# Reading a nanobody interface on a DUF488 family protein

The target is a DUF488 family protein from the Terrabacteria group, possibly a single domain of a longer chain. The site combines an acidic loop with a neighboring helix.

Target sequence: MSILLRRIYDENKTLGGHRVLIDRVWPRGISKEDAELDEWLKEIAPSPDLRKWFNHDPAKFNTFKEAYRKEIKANSEAQSKIQELKAVAADKRLILLFGAKDKEHNHAVVLKEIIEDK

Starting nanobody: EVQLVESGGGVVQPGRSLRLSCAASGFTFSHYAMHWVRQAPGKGLEWIGNIKLSGRTRYNPSLKSLVTISRDDSTNTLYLQMNSLRAEDTAIYYCARGIFYGGKIRYFTYWGKGTLVTVSS

Co-folded model of the target and the binder:
Amino acid sequence: MSILLRRIYDENKTLGGHRVLIDRVWPRGISKEDAELDEWLKEIAPSPDLRKWFNHDPAKFNTFKEAYRKEIKANSEAQSKIQELKAVAADKRLILLFGAKDKEHNHAVVLKEIIEDK
Amino acid sequence: EVQLVESGGGVVQPGRSLRLSCAASGFTFSHYAMHWVRQAPGKGLEWIGNIKLSGRTRYNPSLKSLVTISRDDSTNTLYLQMNSLRAEDTAIYYCARGIFYGGKIRYFTYWGKGTLVTVSS
């Protein structure tokens, strides 16, 4: 299973694979042409309330992770998309694109764990 | 519910062109790469190509000179332009939203019912 997390603002060259943006809001200053997306899965992103509460605070990350997992578990469409992403990752590079500046404490880290069954 | 409805198929003479349409509903069309695939009588599925959110296309190398994929996000419509049709292009043509890799459709692909194209003298 090949899953890469890439901060979309830090890409100099797009990396080949199945490219999925997992942010609710389109990244400012990034054109569709530069992003080279195969999918924009805004519905899989944390709810606006959860994102606002978390506000990139590392001290809240463990609580954020549990709440985000709960949101995904309660959403059948998100569950279906996760199964699709698992199939992609089994056959080719899956690239999860995110905008968050903190590369270690963000929803992409959690989503990767979910797809990997961790 | 995701719905994909192909149209524009029919009987055409060799050497002619044909444009197929796919009307999409039940999802945000502009957020997904879309694909065309076909199945000739007695054959497996053959990937024709896709179009990304940006409008950039990729094609099956054996078909790239014969086809053009486009999309209109304002009308949720996917198009396949086929030129210089031959008898071997006789197939059911499907539009699809899904995951594609290595010339194969792999998993959780939403498909239309297809539109039959018959190339015959």

Numbering is sequential along each chain and follows no antibody scheme. The nanobody's CDR1 and CDR2 meet the target loop from E36 to L41, with binder H31 and A33 forming backbone hydrogen bonds to target W40 and D38. CDR3 lies against target A87, V88, D91 and K92.

Every structure and outcome here reflects a computer prediction, with nothing measured at the bench. Each mutant is compared with the parent sequence, the best design up to that point.

## K52L, T57A, F100Y and G102E

What follows when K52L accompanies T57A, F100Y and G102E? The modelled interface deteriorates. Binder K52 forms a salt bridge with target D38, whereas uncharged leucine only grazes target L37 and D38. Binder Y100 and Y107 gain hydrogen bonds to target K92 and D91, respectively, while positions 57 and 102 make no lasting contact. The lost charge pair plausibly outweighs the gains.

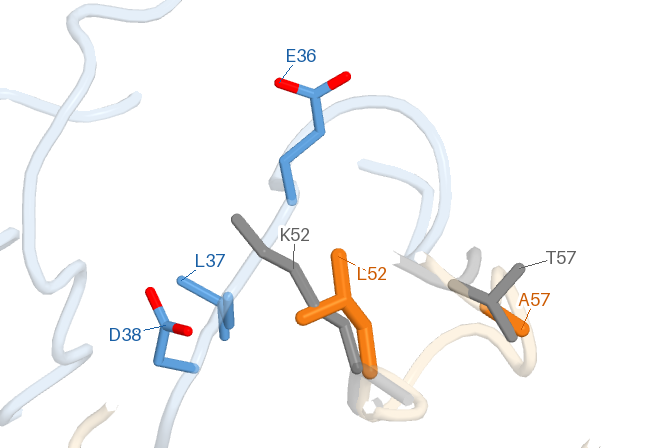
K52L and T57A are shown with target E36, L37 and D38, with old side chains gray, new ones orange and target residues blue. The close-ups each come from a single predicted structure, whose polar contacts are dashed; only those that persist from model to model count as bonds in the text.

## L53K and F108N

How does the mutant with L53K and F108N fare? Its modelled interface deteriorates sharply, and no reliable pose emerges. In the parent sequence, L53 rests against target L37, D38 and E39, while F108 has no stable contact. Putting a charge in leucine's place may spoil that fit, although F108N could also matter.

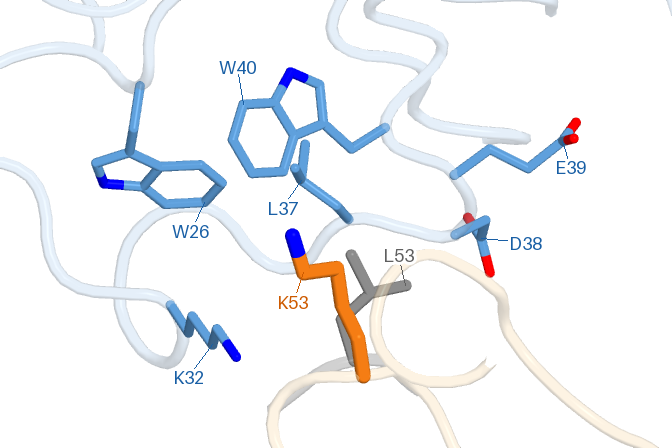
L53K is overlaid on the parent's pose, beside target W26, K32 and L37 through W40.

## A33K, R56V, Y101W and F108T

What do A33K, R56V, Y101W and F108T do together? They make the modelled interface deteriorate. Binder V56 loses the salt bridge to target E36, and W101 loses the hydrogen bond to the backbone of target D91. Binder K33 gains a salt bridge to target D38 but sits near the like charge of target K92. Other additions, including binder T108 against target E84, apparently fail to compensate.

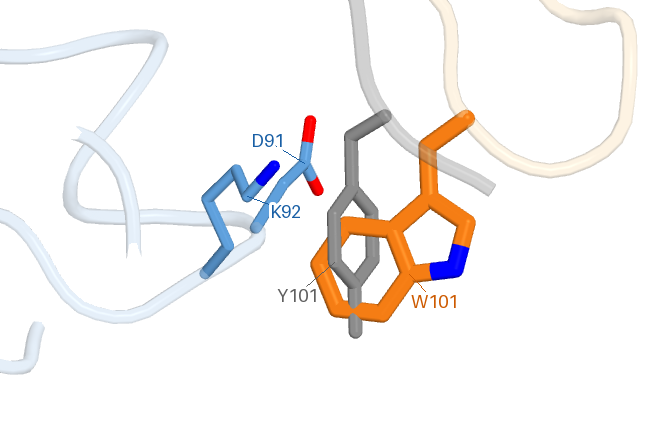
Y101W is shown with target D91 and K92.

## Y32R, L53F, S54K and Y107H

Where do Y32R, L53F, S54K and Y107H lead? To a large deterioration of the modelled interface, with the binder's placement uncertain. In the parent sequence, Y32 touches target E39, L53 target L37 through E39, S54 target K32, and Y107 target A87. A new lysine beside target K32 might be repelled, but no single cause can be identified.

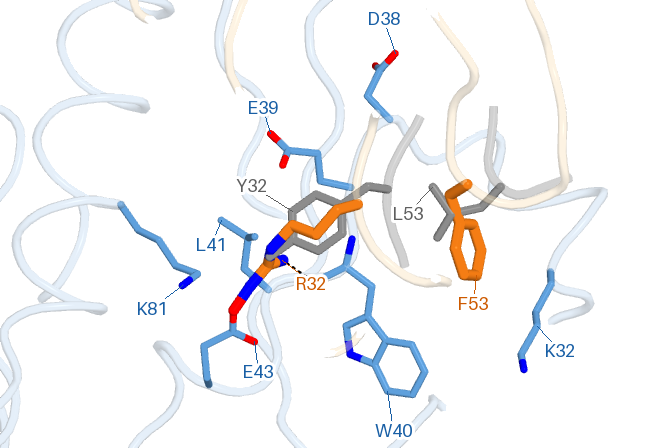
L53F and Y32R appear among target residues including K32, D38, E39 and W40.

## Y101S and G102E

What is the effect of Y101S with G102E? The modelled interface improves, and this mutant becomes the parent sequence. Binder Y101 lies against target D91 and K92 and hydrogen-bonds to the D91 backbone. Serine gives up the packing and makes its own hydrogen bond to D91, suggesting that a small hydroxyl side chain suits this acidic spot. Binder E102 has no persistent contact, though an indirect contribution remains possible.

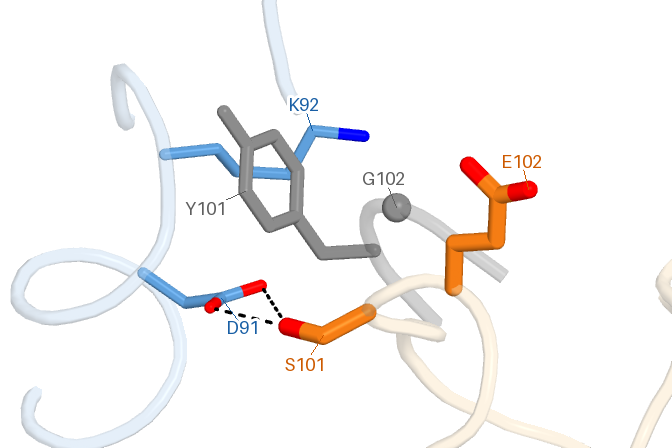
Y101S and G102E are drawn with target D91 and K92.

## K52R and R56N

How does the design respond to K52R and R56N? The modelled interface improves, so both substitutions join the parent sequence. Binder R52 keeps the salt bridge to target D38, lies along target E36 and L37, and hydrogen-bonds to the backbone of target G17 instead of E36. Binder N56 replaces a salt bridge to target E36 with a hydrogen bond, and binder S54 now bonds to E36 too. The shorter asparagine may leave room for this shared arrangement.

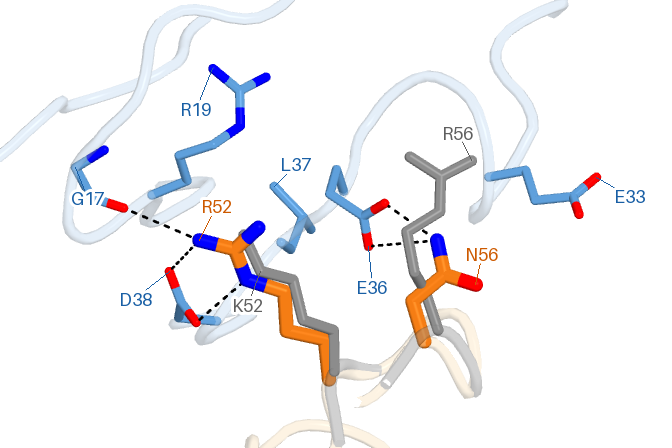
K52R and R56N appear with target G17, R19, E33 and E36 through D38.

## L53H and S54Y

What happens with L53H and S54Y? The modelled interface deteriorates severely, leaving no trustworthy pose. Binder L53 normally fits against target L37 through E39, and binder S54 hydrogen-bonds to target E36. Adjacent rings may be too bulky for the space that leucine and serine occupy.

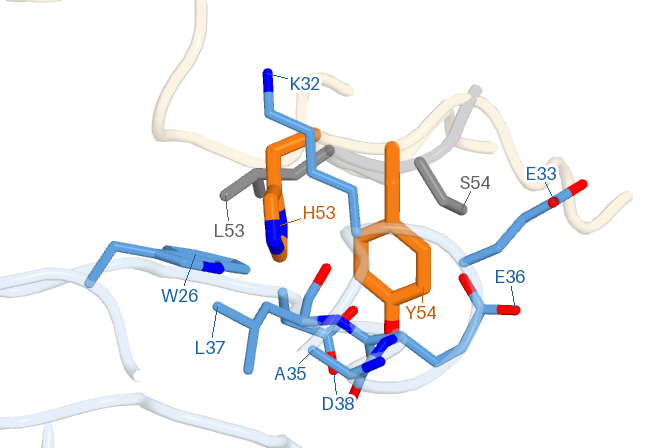
L53H and S54Y are overlaid on the parent's pose, near target residues including W26, K32, E36 and L37.

## R52L, N56R, I99L and S101Y

How do R52L, N56R, I99L and S101Y compare with the parent sequence? The modelled interface deteriorates greatly. Binder L52 cannot form the salt bridge to target D38. Binder R56 pairs with target E36, but S54 loses its bond there. In CDR3, L99 adds contact with target H18, while Y101 merely brushes target D91. The lost polar contacts are a likely cause.

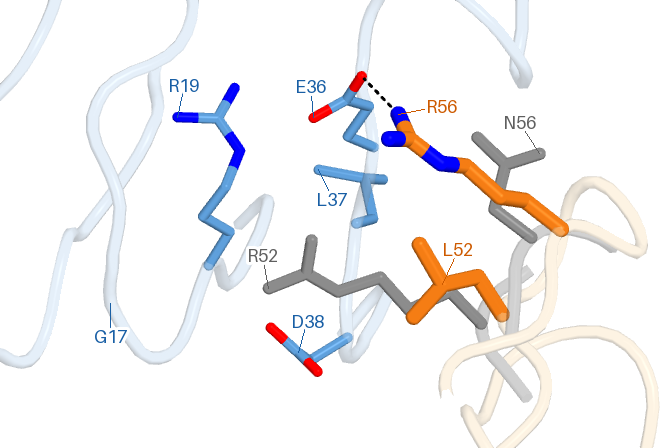
R52L and N56R are shown with target G17, R19 and E36 through D38.

## R52A, S54N, N56S and I99L

What comes of R52A, S54N, N56S and I99L? A steep deterioration of the modelled interface follows, and the binder cannot be placed reliably. Alanine removes the charge facing target D38, both hydrogen-bond partners of target E36 change, and the side chain against target V88 is reshaped. Disruption of CDR2's polar contacts is a reasonable guess.

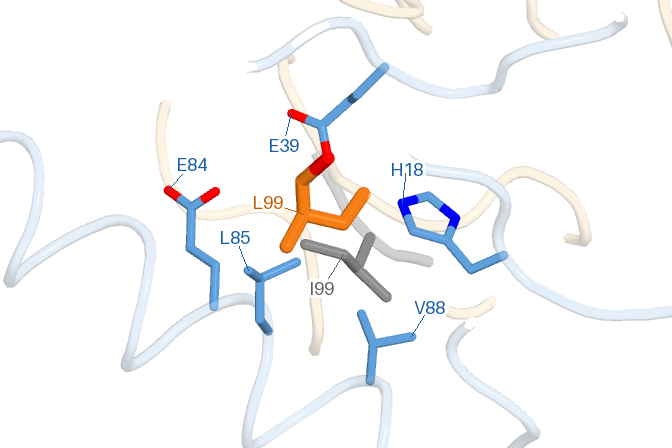
I99L is drawn with target H18, E39, E84, L85 and V88.

## R52A and L53W

What if R52A shrinks one side chain while L53W enlarges the next? The modelled interface deteriorates markedly, with no dependable pose. Alanine offers target D38 no countercharge, and tryptophan may crowd target L37 through E39. Either substitution could be responsible.

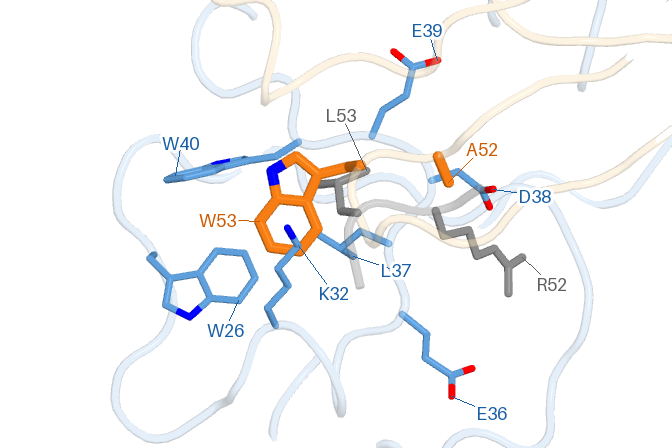
L53W and R52A appear with target W26, K32 and E36 through W40.

## A33S, R52K, I99L and S101Y

How does a mutant carrying A33S, R52K, I99L and S101Y perform? Its modelled interface deteriorates. Binder K52 retains the salt bridge to target D38 but loses the bond to target G17, and Y101 touches target D91 without serine's hydrogen bond. Binder S33 adds a bond to the target D38 backbone, and L99 reaches target K92. Keeping the charge at 52 may explain why the setback is smaller than in the mutant that combines I99L and S101Y with R52L and N56R.

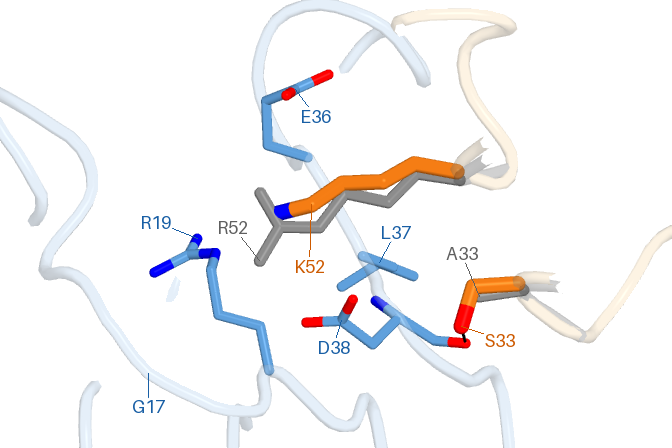
R52K and A33S are shown beside target G17, R19 and E36 through D38.

## R52G, I99V, S101Y and I105L

What results from R52G, I99V, S101Y and I105L? The modelled interface deteriorates by a wide margin. Glycine at 52 has no lasting target contact, and binder S54 and N56 both lose their hydrogen bonds to target E36, suggesting that R52 helps position its neighbors. Binder V99 adds contact with target H18, Y101 trades a hydrogen bond to target D91 for packing, and position 105 stays uninvolved.

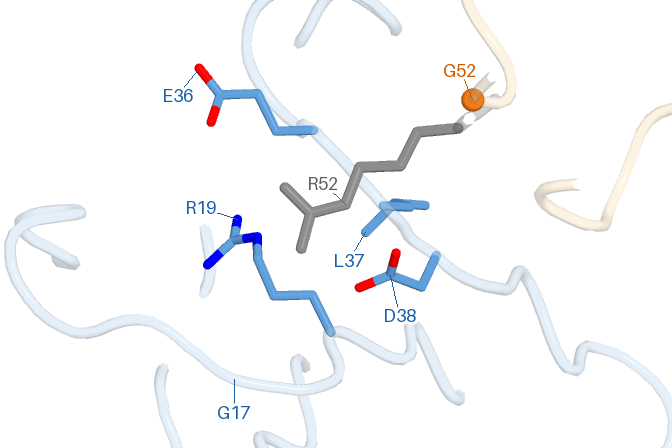
R52G is drawn with target G17, R19 and E36 through D38.

## R52L and N56R

What do R52L and N56R do with CDR3 left alone? Again the modelled interface deteriorates sharply. Binder L52 touches only target E36, so the salt bridge to target D38 is gone. Binder R56 pairs with E36, while S54 loses its hydrogen bond. These substitutions thus suffice for a large loss without I99L and S101Y, and a positive charge at 56 seems unable to replace one at 52.

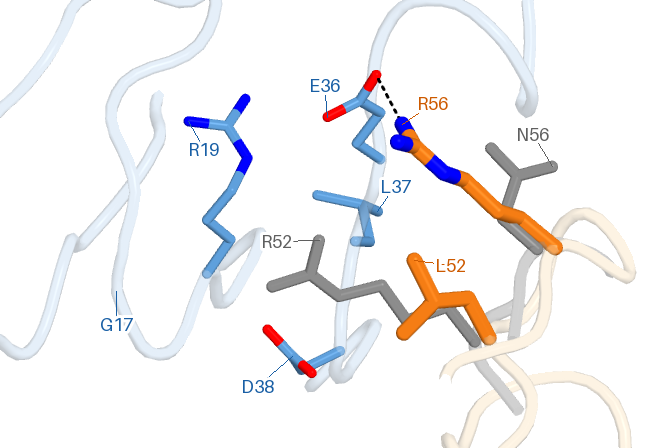
R52L and N56R appear beside target G17, R19, E36, L37 and D38.

## I99V, K104R, Y107F and T109Y

What changes with I99V, K104R, Y107F and T109Y? The modelled interface improves, and all four enter the parent sequence. Previously unengaged binder positions now meet the helix: R104 forms a salt bridge with target D91, F107 rests on target A87 and D91, and Y109 lies against target E84. Binder V99 touches target H18 as well as V88. This broader coverage probably outweighs R52's lost contacts with target G17 and E36, though no substitution can be credited alone.

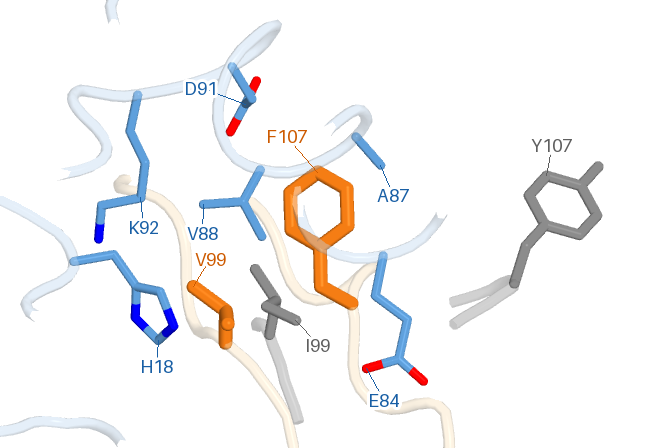
I99V and Y107F are shown with target H18, E84, A87, V88, D91 and K92.

## H31Y and N56R

Which way do H31Y and N56R move the design? The modelled interface deteriorates. Binder Y31 keeps histidine's backbone bond to target W40 and its packing against target W40 and K42, so those contacts do not explain the result. Binder R56 gains a salt bridge to target E36, but S54 again loses its hydrogen bond there, perhaps because arginine displaces it.

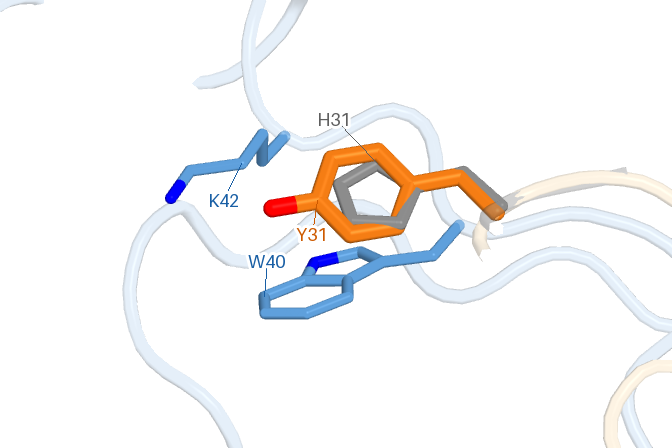
H31Y is drawn with target W40 and K42.

## L53F and Y109R

How does the pairing of L53F and Y109R turn out? The modelled interface deteriorates heavily despite new contacts. Binder F53 reaches target W26, K32 and W40 but leaves D38, and binder S54 and N56 lose their bonds to target E36. Binder R109 hydrogen-bonds to target S80, and both it and R97 form salt bridges with target E84. The larger ring may shift CDR2 at a cost these gains cannot repay.

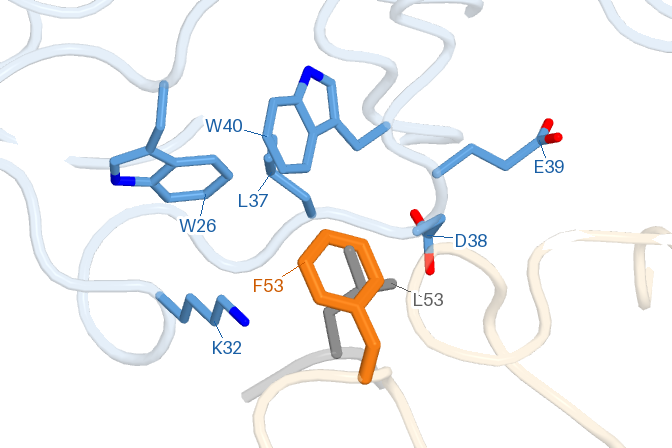
L53F appears with target W26, K32 and L37 through W40.

## H31I and N56Y

What do H31I and N56Y bring? The modelled interface deteriorates drastically, and the pose becomes uncertain. Branched isoleucine may fit against target W40 less well than a flat ring, while tyrosine may be too long to reproduce asparagine's bond to target E36. Their effects cannot be separated.

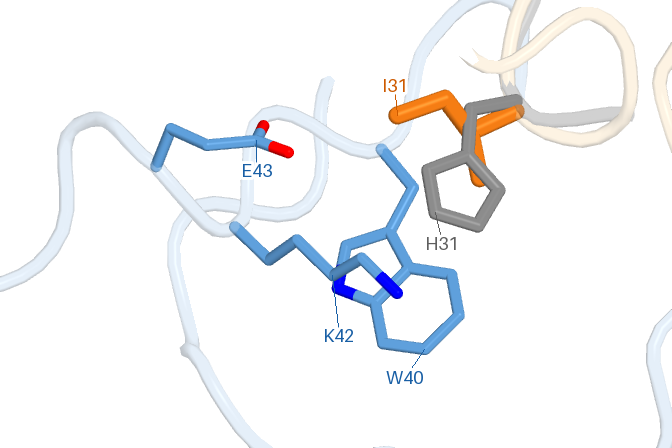
H31I is shown with target W40, K42 and E43.

## The final design and what the target favors

The best design carries K52R, R56N, I99V, Y101S, G102E, K104R, Y107F and T109Y. Its modelled interface is greatly improved over the start and is predicted with confidence.

Final nanobody: EVQLVESGGGVVQPGRSLRLSCAASGFTFSHYAMHWVRQAPGKGLEWIGNIRLSGNTRYNPSLKSLVTISRDDSTNTLYLQMNSLRAEDTAIYYCARGVFSEGRIRFFYYWGKGTLVTVSS

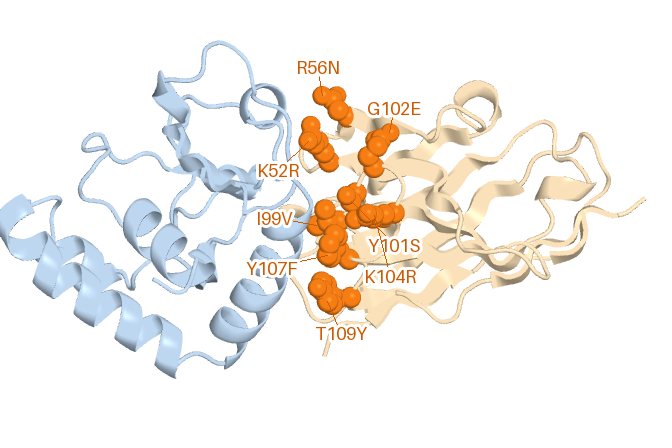
The final complex shows the target in pale blue and the binder in pale orange, with side chains that differ from the start as orange spheres.

Along the acidic loop, the predictions favor a positive side chain at binder position 52, preferably arginine, facing target D38. They also favor leucine at 53 against target L37 through E39, and compact polar residues, S54 and N56, sharing target E36. Binder H31 and A33 supply backbone hydrogen bonds to target W40 and D38.

Along the helix, the favored combination sets binder V99 against target H18 and V88, aromatic F107 against target A87, and Y109 against target E84. Target D91 takes a hydrogen bond from the small S101 and salt bridges from binder R104 and R106.

The predictions argue against removing the charge at 52, putting a ring or lysine at 53, and replacing N56 or S101 with bulky residues. Since every mutant carries several substitutions, these preferences are inferred from combinations. Across them, extra contacts elsewhere do not make up for losing the salt bridge to target D38 or the hydrogen bonds that binder S54 and N56 make to target E36.